Reading a nanobody interface on ApaG, one mutation at a time

Some protein surfaces offer a binder one kind of chemistry. This one offers two, side by side. Part of the site is greasy and aromatic, built from strand residues that present a tyrosine, a phenylalanine, a valine and a proline. Around that patch sit charges of both signs: arginines and a lysine on one side of the ledger, glutamates on the other. A binder has to cover the greasy part with side chains of the right size and shape, and it must not leave a charge unpaired or facing its own kind.

The target is the Co2+/Mg2+ efflux protein ApaG from Flavobacteriia, and the binder is a nanobody. Every structure and outcome below is computed: the verdicts on binding reflect how good the modelled interface looks, and no experiment stands behind them.

Target sequence: MTRKTINNIKISVKTNFRDDVSDVNHGSYLYNYRIVIQNLGINEIQLLRRYWKIEHLNHGASIVSGEGVVGEQPILQQNEVFAYMSGCQMIAPIGRMSGYYTFKDLVTGEVFPVEIPAFQLVYPAIMN
Starting nanobody: EVQLVESGGGLVQAGGSLRLSCVASGIGASVDFMAWYRQPPGNERDWVATIIGSHIWYADSVKGRFTVSRDNAKNTLYLQMNSLEPEDTATYYCWDRFNDIWGQGTLVTVSS

Here is the predicted structure of the unmutated complex.
Amino acid sequence: MTRKTINNIKISVKTNFRDDVSDVNHGSYLYNYRIVIQNLGINEIQLLRRYWKIEHLNHGASIVSGEGVVGEQPILQQNEVFAYMSGCQMIAPIGRMSGYYTFKDLVTGEVFPVEIPAFQLVYPAIMN
Amino acid sequence: EVQLVESGGGLVQAGGSLRLSCVASGIGASVDFMAWYRQPPGNERDWVATIIGSHIWYADSVKGRFTVSRDNAKNTLYLQMNSLEPEDTATYYCWDRFNDIWGQGTLVTVSS
């Protein structure tokens, strides 16, 4: 029996706290996150949709979902990379983002989810 | 652990209909991230449909004839198959993509 796995797509995440536009005295903690997506598989793929769960410690959670990322549905050939940056406003000094992308294999037509590695958003002053 | 059990297969004449069920059980079971596959006799497993949250996608060969639905209260995924053709003859499997768990399959035979 042949199994398909979704781990032929590499997703990397890097975050940065935006001290320049945050207002921590009024509960506004802004971050950028940079996503790098690489197609390690053989077949051409297209990113169709994103789904994010955004958790604010002690303040609940919200869902952000929609078509594409940053207005694009990038197509990636074997080994091709797509990178983008976006922002997230938190209402707590500690938060967490997790989710998945929906991809289509443009050769077989199969649609499948790829988990995004969960990451924390932590206000730097509380790390010490 | 999560377990998947398919049912509803059988013998049907061309032009007929069947509804397959896939029941997910166990702690953490859900039907939010599922796929239907089929394996025709002597052939490789083919993708049929994928459900991810509220969105459903179909292989071109079944589009318009097959419909996926679910009942979250029963942790059950359905595949309604209409206008069946002899080439739809296969063992049908459901797959939980996040847990990497397959069901045992249910055989569908479409006679001409």

Residues are numbered sequentially along each chain, so the nanobody numbers may differ from those of antibody schemes. In the starting model, I52 in CDR2 sat at the centre of the greasy patch, against target residues Y100, T102, F112 and P113. F33 in CDR1 met target Y100, and F98 in CDR3 met P113. W57 lay across R49, T102 and V111 of the target, while T50 hydrogen-bonded to the backbone of V111. H55 hydrogen-bonded to target R49, binder R97 paired with target E110, and binder D100 paired with target R3. The framework helped too, with Y37 and W47 around E110. This design was the first reference.

The first step was G53L, in CDR2. Glycine has no side chain, and G53 made only slight contact with target Y100. Modelled in complex with the target, the variant was seemingly no different as a binder, so the reference stayed as it was. The new leucine reached target Y51, but I52 lost its contact with F112. One greasy contact gained and one lost may simply have cancelled out.

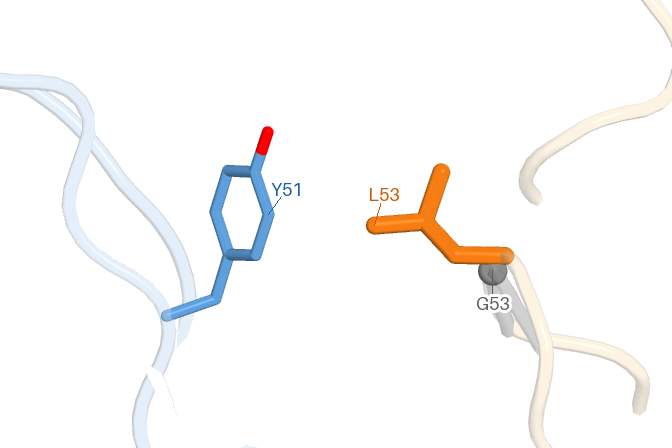
G53L in close-up, with the old residue in gray, the new leucine in orange and target residue Y51 in blue. Throughout, dashed lines are the polar contacts of just the one model drawn; some don't hold up in repeat predictions, and the text doesn't count them.

The next step paired I52D with R97I. I52 was the central greasy residue, and R97 held the salt bridge to target E110 while also lying against F112 and P113. With both mutations in the binder, the complex was predicted to be far less stable, and the reference was kept. The model offered no placement reliable enough to read new contacts from. A charged aspartate in a greasy setting is a likely problem, though the pair doesn't separate its effect from the loss of the arginine.

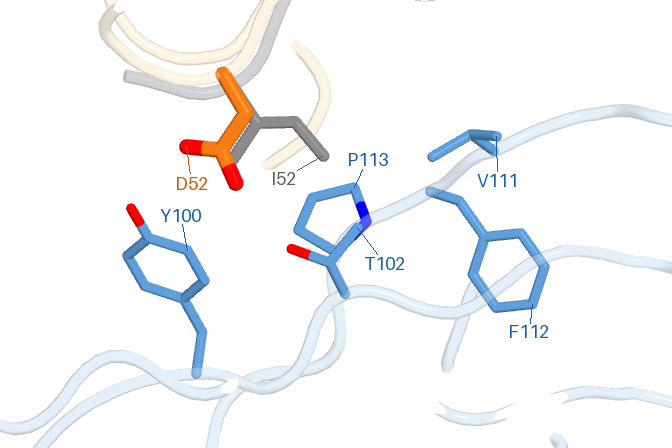
I52D laid onto the earlier design's pose, with target residues Y100, T102, V111, F112 and P113.

Then came R97D with D100E, both in CDR3. The first reversed the charge that paired with target E110; the second kept the charge that paired with target R3 and lengthened the side chain. Set against the reference, this variant was predicted to be a plainly weaker binder, and it was not carried forward. E100 kept the salt bridge to R3, while D97 kept only P113. Putting a negative charge near E110 probably hurt, since like charges repel.

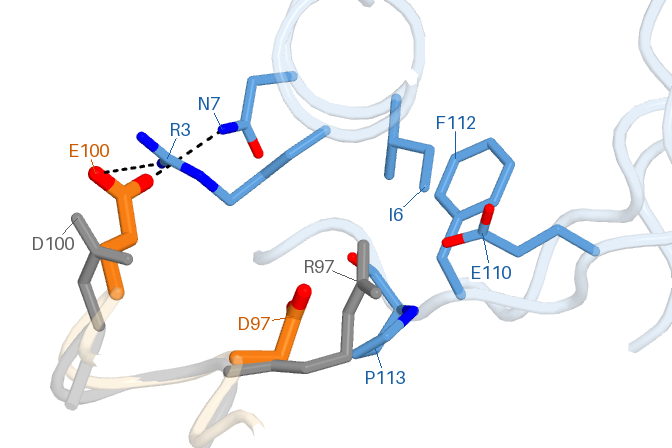
R97D and D100E, with target residues R3, I6, N7, E110, F112 and P113.

The following step changed two CDR2 residues, I52R and H55W. It replaced the central isoleucine with a long, charged side chain, and the histidine that hydrogen-bonded to target R49 with a large aromatic. The modelled variant was seemingly a weaker binder, by a plain margin, and the reference stood. Neither new side chain could be placed with confidence. Arginine is poorly suited to replacing a greasy residue at position 52, but the tryptophan may share the blame.

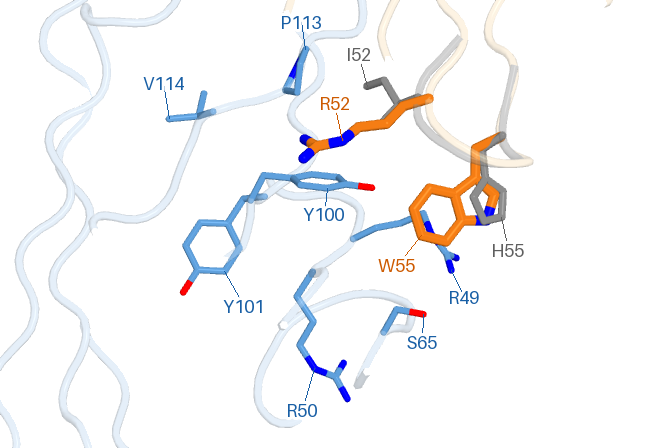
I52R and H55W laid onto the earlier design's pose, with target residues R49, R50, S65, Y100, Y101, P113 and V114.

W57R was tried alone. W57 had spread its large aromatic face over target residues R49, T102 and V111. With arginine there instead, the complex was predicted to be far less stable, and the mutation was dropped. No dependable new contacts emerged. The likely reason is charge: the new arginine would sit close to target R49, which is also positive, and the aromatic surface would be gone.

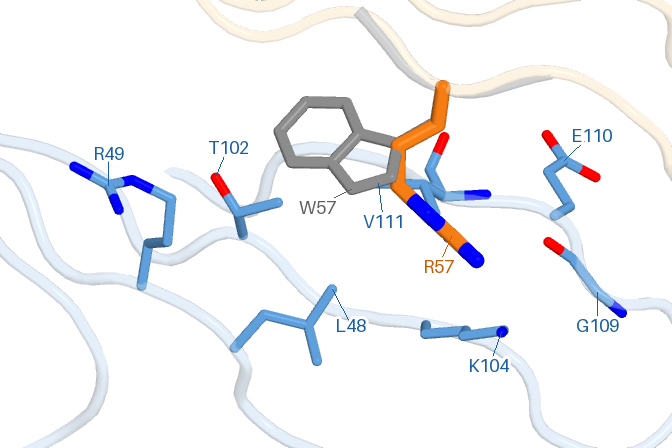
W57R laid onto the earlier design's pose, with target residues L48, R49, T102, K104, G109, E110 and V111.

I52L and D100Y came next. The first swapped one greasy side chain for another of the same size but different branching, at the residue touching Y100, T102, F112 and P113 of the target. The second replaced the binder aspartate that paired with target R3. Set against the reference, the variant was predicted to be a far weaker binder, so the reference was unchanged. The model gave no trustworthy contacts for either residue. Losing the negative charge opposite R3 may have contributed, but the pair leaves the leucine's share open.

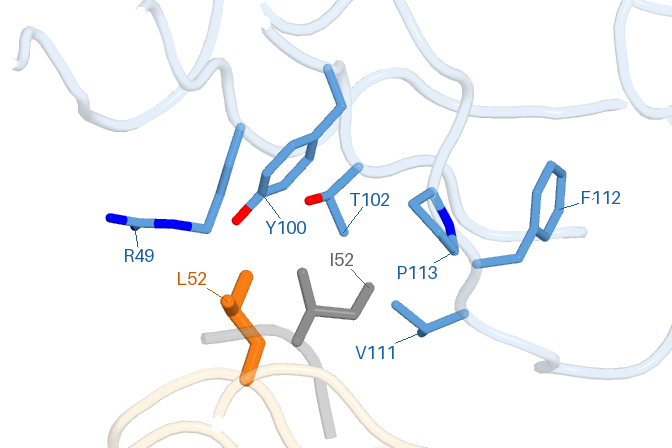
I52L in close-up, with target residues R49, Y100, T102, V111, F112 and P113.

The next pair was G53D and W57I. G53 still made only its slight contact with target Y100, whereas W57 covered R49, T102 and V111. Modelled on the target, the double variant was seemingly a much weaker binder, and neither mutation was kept. Neither residue settled into a believable position. Isoleucine is greasy but smaller than tryptophan and not aromatic, so lost coverage is a fair guess; the new aspartate could also have done harm.

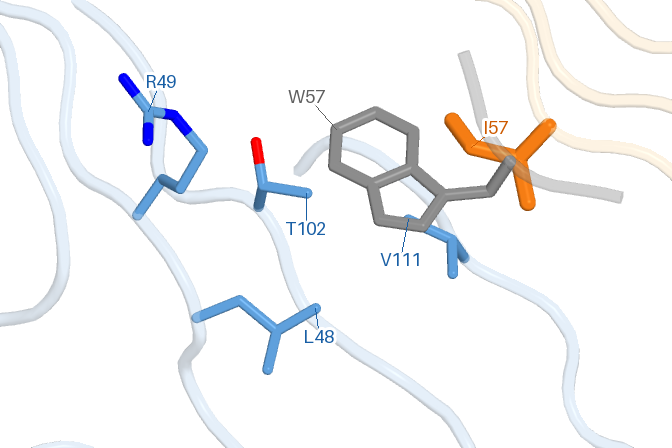
W57I in close-up, with target residues L48, R49, T102 and V111.

I52L returned in the following step, this time beside G53D. The leucine again took the place of the isoleucine on the Y100, T102, F112 and P113 patch, and the aspartate added a charge next door. Assuming both changes, the complex was predicted to be far less stable, and the reference remained in place. Contacts could not be read with confidence. A charge beside a greasy patch is a plausible cost, yet I52L had again been tested only in company.

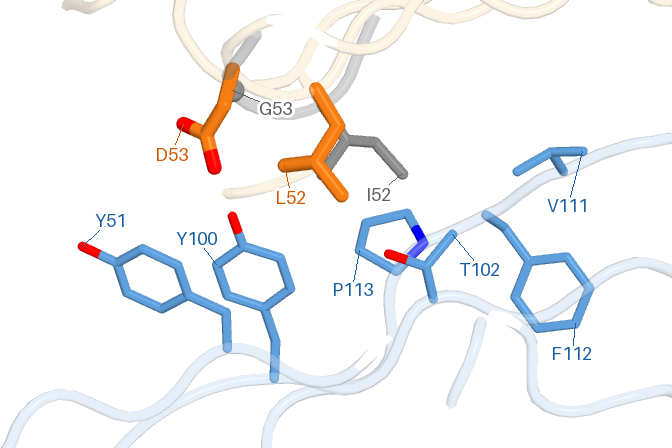
I52L and G53D laid onto the earlier design's pose, with target residues Y51, Y100, T102, V111, F112 and P113.

I52V was then combined with R97N. Valine is a slightly shorter relative of isoleucine, and asparagine is polar but uncharged, so it cannot form the salt bridge that R97 made with target E110. Set against the reference, this variant was predicted to be a far weaker binder and was set aside. No reliable contacts were modelled for either newcomer. The missing charge pair and the smaller greasy side chain are both candidates, and nothing here chooses between them.

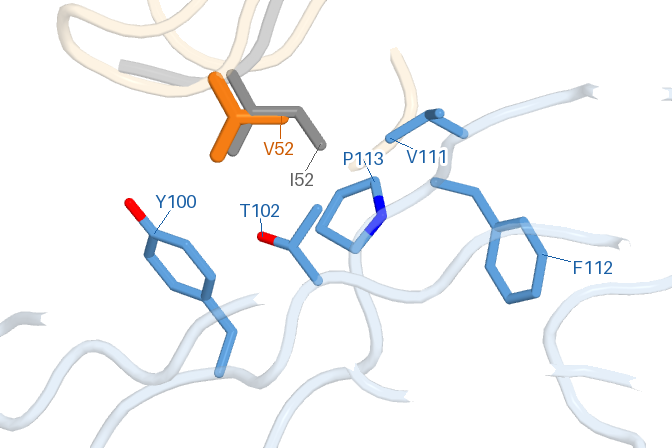
I52V in close-up, with target residues Y100, T102, V111, F112 and P113.

The next step joined F33Y to D100E. F33 lay against target Y100, and tyrosine keeps its ring while adding a hydroxyl. D100E had appeared before, and it keeps the negative charge opposite target R3. The modelled variant was seemingly a much weaker binder, and the reference did not change. Neither position could be read with confidence. Both substitutions look conservative on paper, so the contacts offer no explanation.

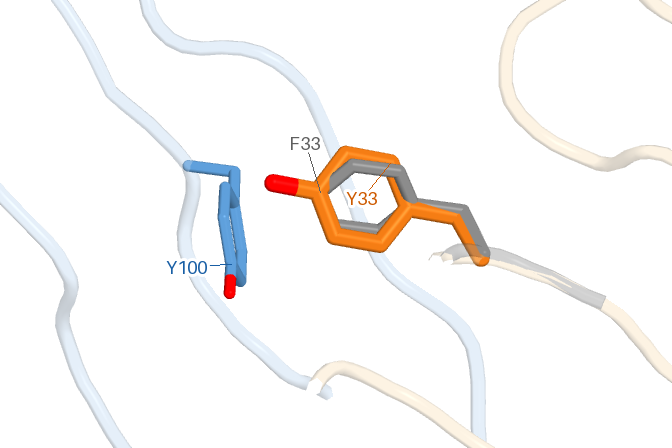
F33Y in close-up, with target residue Y100.

T50L and F98L followed. T50 hydrogen-bonded to the backbone of target V111 and also lay against that residue; F98 covered P113. With the two leucines in place, the complex was predicted to be far less stable, and both were left out. No firm contacts replaced the old ones. Leucine's side chain cannot hydrogen-bond as threonine's did, and it lacks the flat ring that phenylalanine set against P113, so either loss could matter.

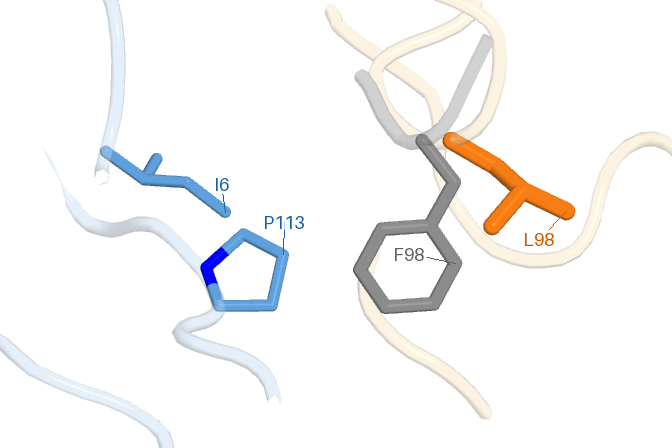
F98L laid onto the earlier design's pose, with target residues I6 and P113.

G53L came back with a partner, W95Q. W95, in CDR3, had no steady contact with the target, and glutamine swapped its large aromatic ring for a smaller polar group. Set against the reference, the variant was predicted to be an equivalent binder, so the reference held. L53 again reached target Y51 and I52 again lost F112, while Q95 made no steady contact either. A residue that doesn't lean on the target can plausibly change with little effect.

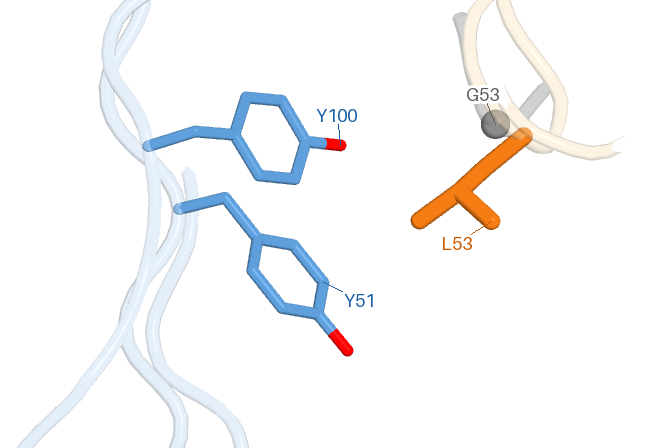
G53L in close-up, with target residues Y51 and Y100.

The next pair was H55D and W95F. H55 held target R49 through a hydrogen bond, and W95 still had no steady partner. Modelled in complex with the target, the variant was seemingly a plainly stronger binder, and both mutations went into a new reference. D55 formed a salt bridge with R49, while W57 lost its contact with that arginine; F95 had no steady contact. Opposite charges suit each other, which makes D55 the natural candidate, though W95F was not tested separately.

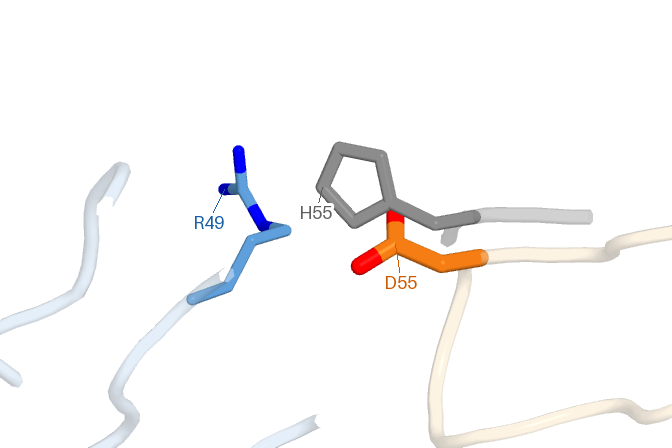
H55D in close-up, with target residue R49.

On this new reference, F33Y was tried alone. F33 still met target Y100, and the only change was the added hydroxyl. Assuming the binder acquired it, the complex was predicted to be far less stable, and the reference was kept. Y33 still touched Y100, so the listed contacts don't explain the size of the drop. One possible reason is the cost of burying a polar hydroxyl against a greasy neighbour.

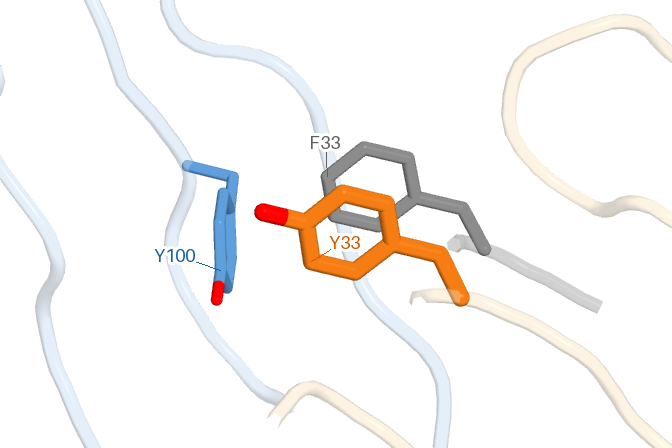
F33Y in close-up, with target residue Y100.

F33Y then appeared with D55K. The lysine reversed the charge that D55 had placed opposite target R49. Set against the reference, this variant was predicted to be a far weaker binder, and it was discarded. Neither residue was placed reliably. Two positive charges facing each other should repel, but F33Y had already been costly alone, so this result says little about D55K.

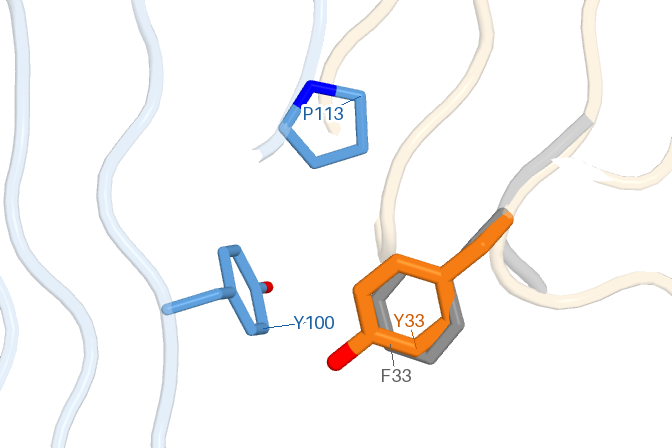
F33Y laid onto the earlier design's pose, with target residues Y100 and P113.

D55S and R97E were combined next. Serine removed the charge opposite target R49, and glutamate reversed the charge opposite target E110, where R97 also lay against F112 and P113. The modelled variant was seemingly a much weaker binder, and the reference stayed. The new contacts were too uncertain to read. Two favourable charge pairs were given up at once, and glutamate near E110 would add repulsion.

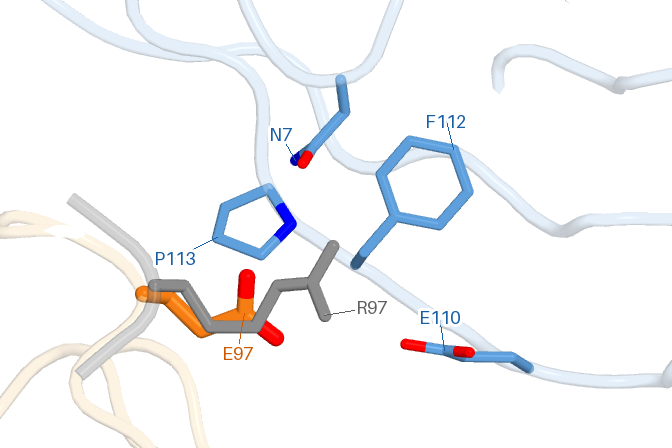
R97E laid onto the earlier design's pose, with target residues N7, E110, F112 and P113.

W57Y was tested alone. In this reference, W57 lay against target residues T102 and V111, and tyrosine offered a smaller aromatic ring with a hydroxyl. With that mutation, the complex was predicted to be plainly more stable, and W57Y joined the reference. Y57 touched the same two residues, so the contacts don't show where the gain came from. A slimmer aromatic side chain may simply fit better here.

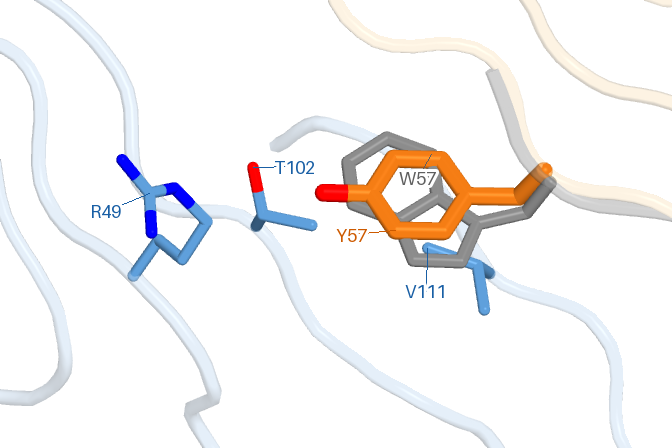
W57Y in close-up, with target residues R49, T102 and V111.

The next step took the ring from one position and the hydroxyl from another: F33L and Y57F. In the reference, F33 touched Y100 and P113 of the target, and Y57 touched T102 and V111. Set against it, the variant was predicted to be a far weaker binder, and neither mutation was adopted. L33 kept Y100 but lost P113; F57 kept V111 but lost T102. The lost contacts agree with the verdict, without showing which mutation cost more.

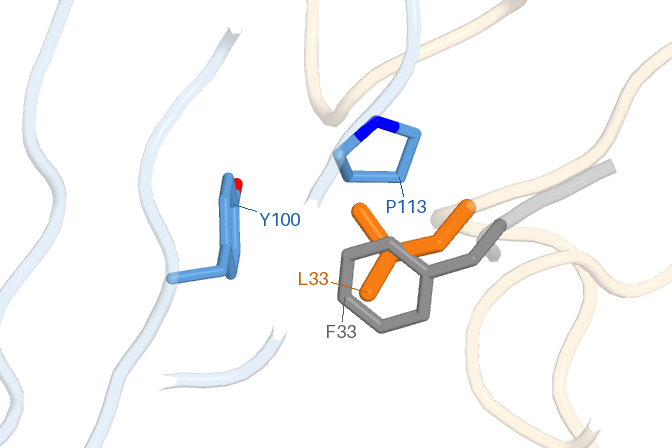
F33L in close-up, with target residues Y100 and P113.

I52M was then paired with R97I. Methionine is a long, flexible greasy side chain at the centre of the patch, and isoleucine gave up the salt bridge between R97 and target E110. Modelled on the target, the variant was seemingly a plainly stronger binder, and both mutations were carried forward. M52 kept Y100, T102, F112 and P113 and added V111. I97 kept only P113, and T50 lost its side-by-side contact with V111. The methionine's wider reach is a likely contributor, though the two changes were not separated.

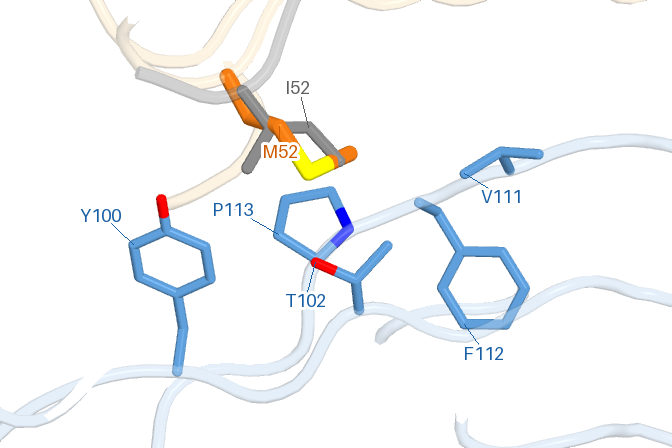
I52M in close-up, with target residues Y100, T102, V111, F112 and P113.

That last reference was the best design overall, carrying H55D, W95F, W57Y, I52M and R97I. It was predicted to be a far stronger binder than the starting nanobody, with moderate confidence in its modelled interface.

Final nanobody: EVQLVESGGGLVQAGGSLRLSCVASGIGASVDFMAWYRQPPGNERDWVATIMGSDIYYADSVKGRFTVSRDNAKNTLYLQMNSLEPEDTATYYCFDIFNDIWGQGTLVTVSS

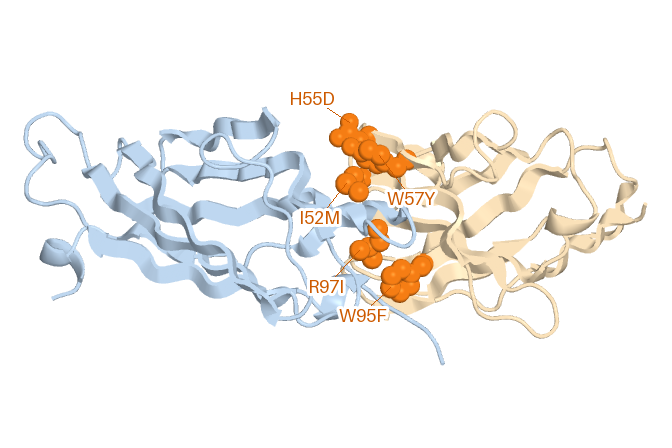
The whole final complex, with the target in pale blue, the nanobody in pale orange and the side chains that differ from the start as orange spheres.

What do the predictions favor at this site? First, a greasy centre. Position 52 serves the patch formed by target Y100, T102, V111, F112 and P113, and methionine is the favored choice there. Being greasy was not enough: variants with leucine or valine did badly, as did those with aspartate or arginine, although every one of these had a partner mutation.

Second, the right aromatics. Position 33 favors phenylalanine against target Y100; adding a hydroxyl was costly even alone, and leucine fared badly in a pair. Position 57 favors tyrosine over T102 and V111. Arginine there is best avoided, and isoleucine and phenylalanine both appeared in losing pairs. F98 against P113, and T50 with its hydrogen bond to the V111 backbone, are worth keeping, though they were only challenged together.

Third, charges that match their surroundings. An aspartate at 55 suits target R49, with the caveat that it arrived alongside W95F and that its salt bridge is not among the contacts of the final model. At 97, acidic residues near target E110 appeared only in losing variants. The arginine's salt bridge was not indispensable, since isoleucine was accepted there once methionine sat at 52. Binder D100 is a sensible residue to leave alone: its variants lost, always in company, and its pairing with target R3 is also missing from the final model.

Finally, some positions are forgiving. Leucine at 53 changed little, while aspartate there appeared only in losing pairs. Position 95 tolerated glutamine and phenylalanine, and in the final model F95 lay against target K4. The framework residues Y37 and W47, around G109, E110 and V111, were never varied, and their steady contacts are a reason to preserve them.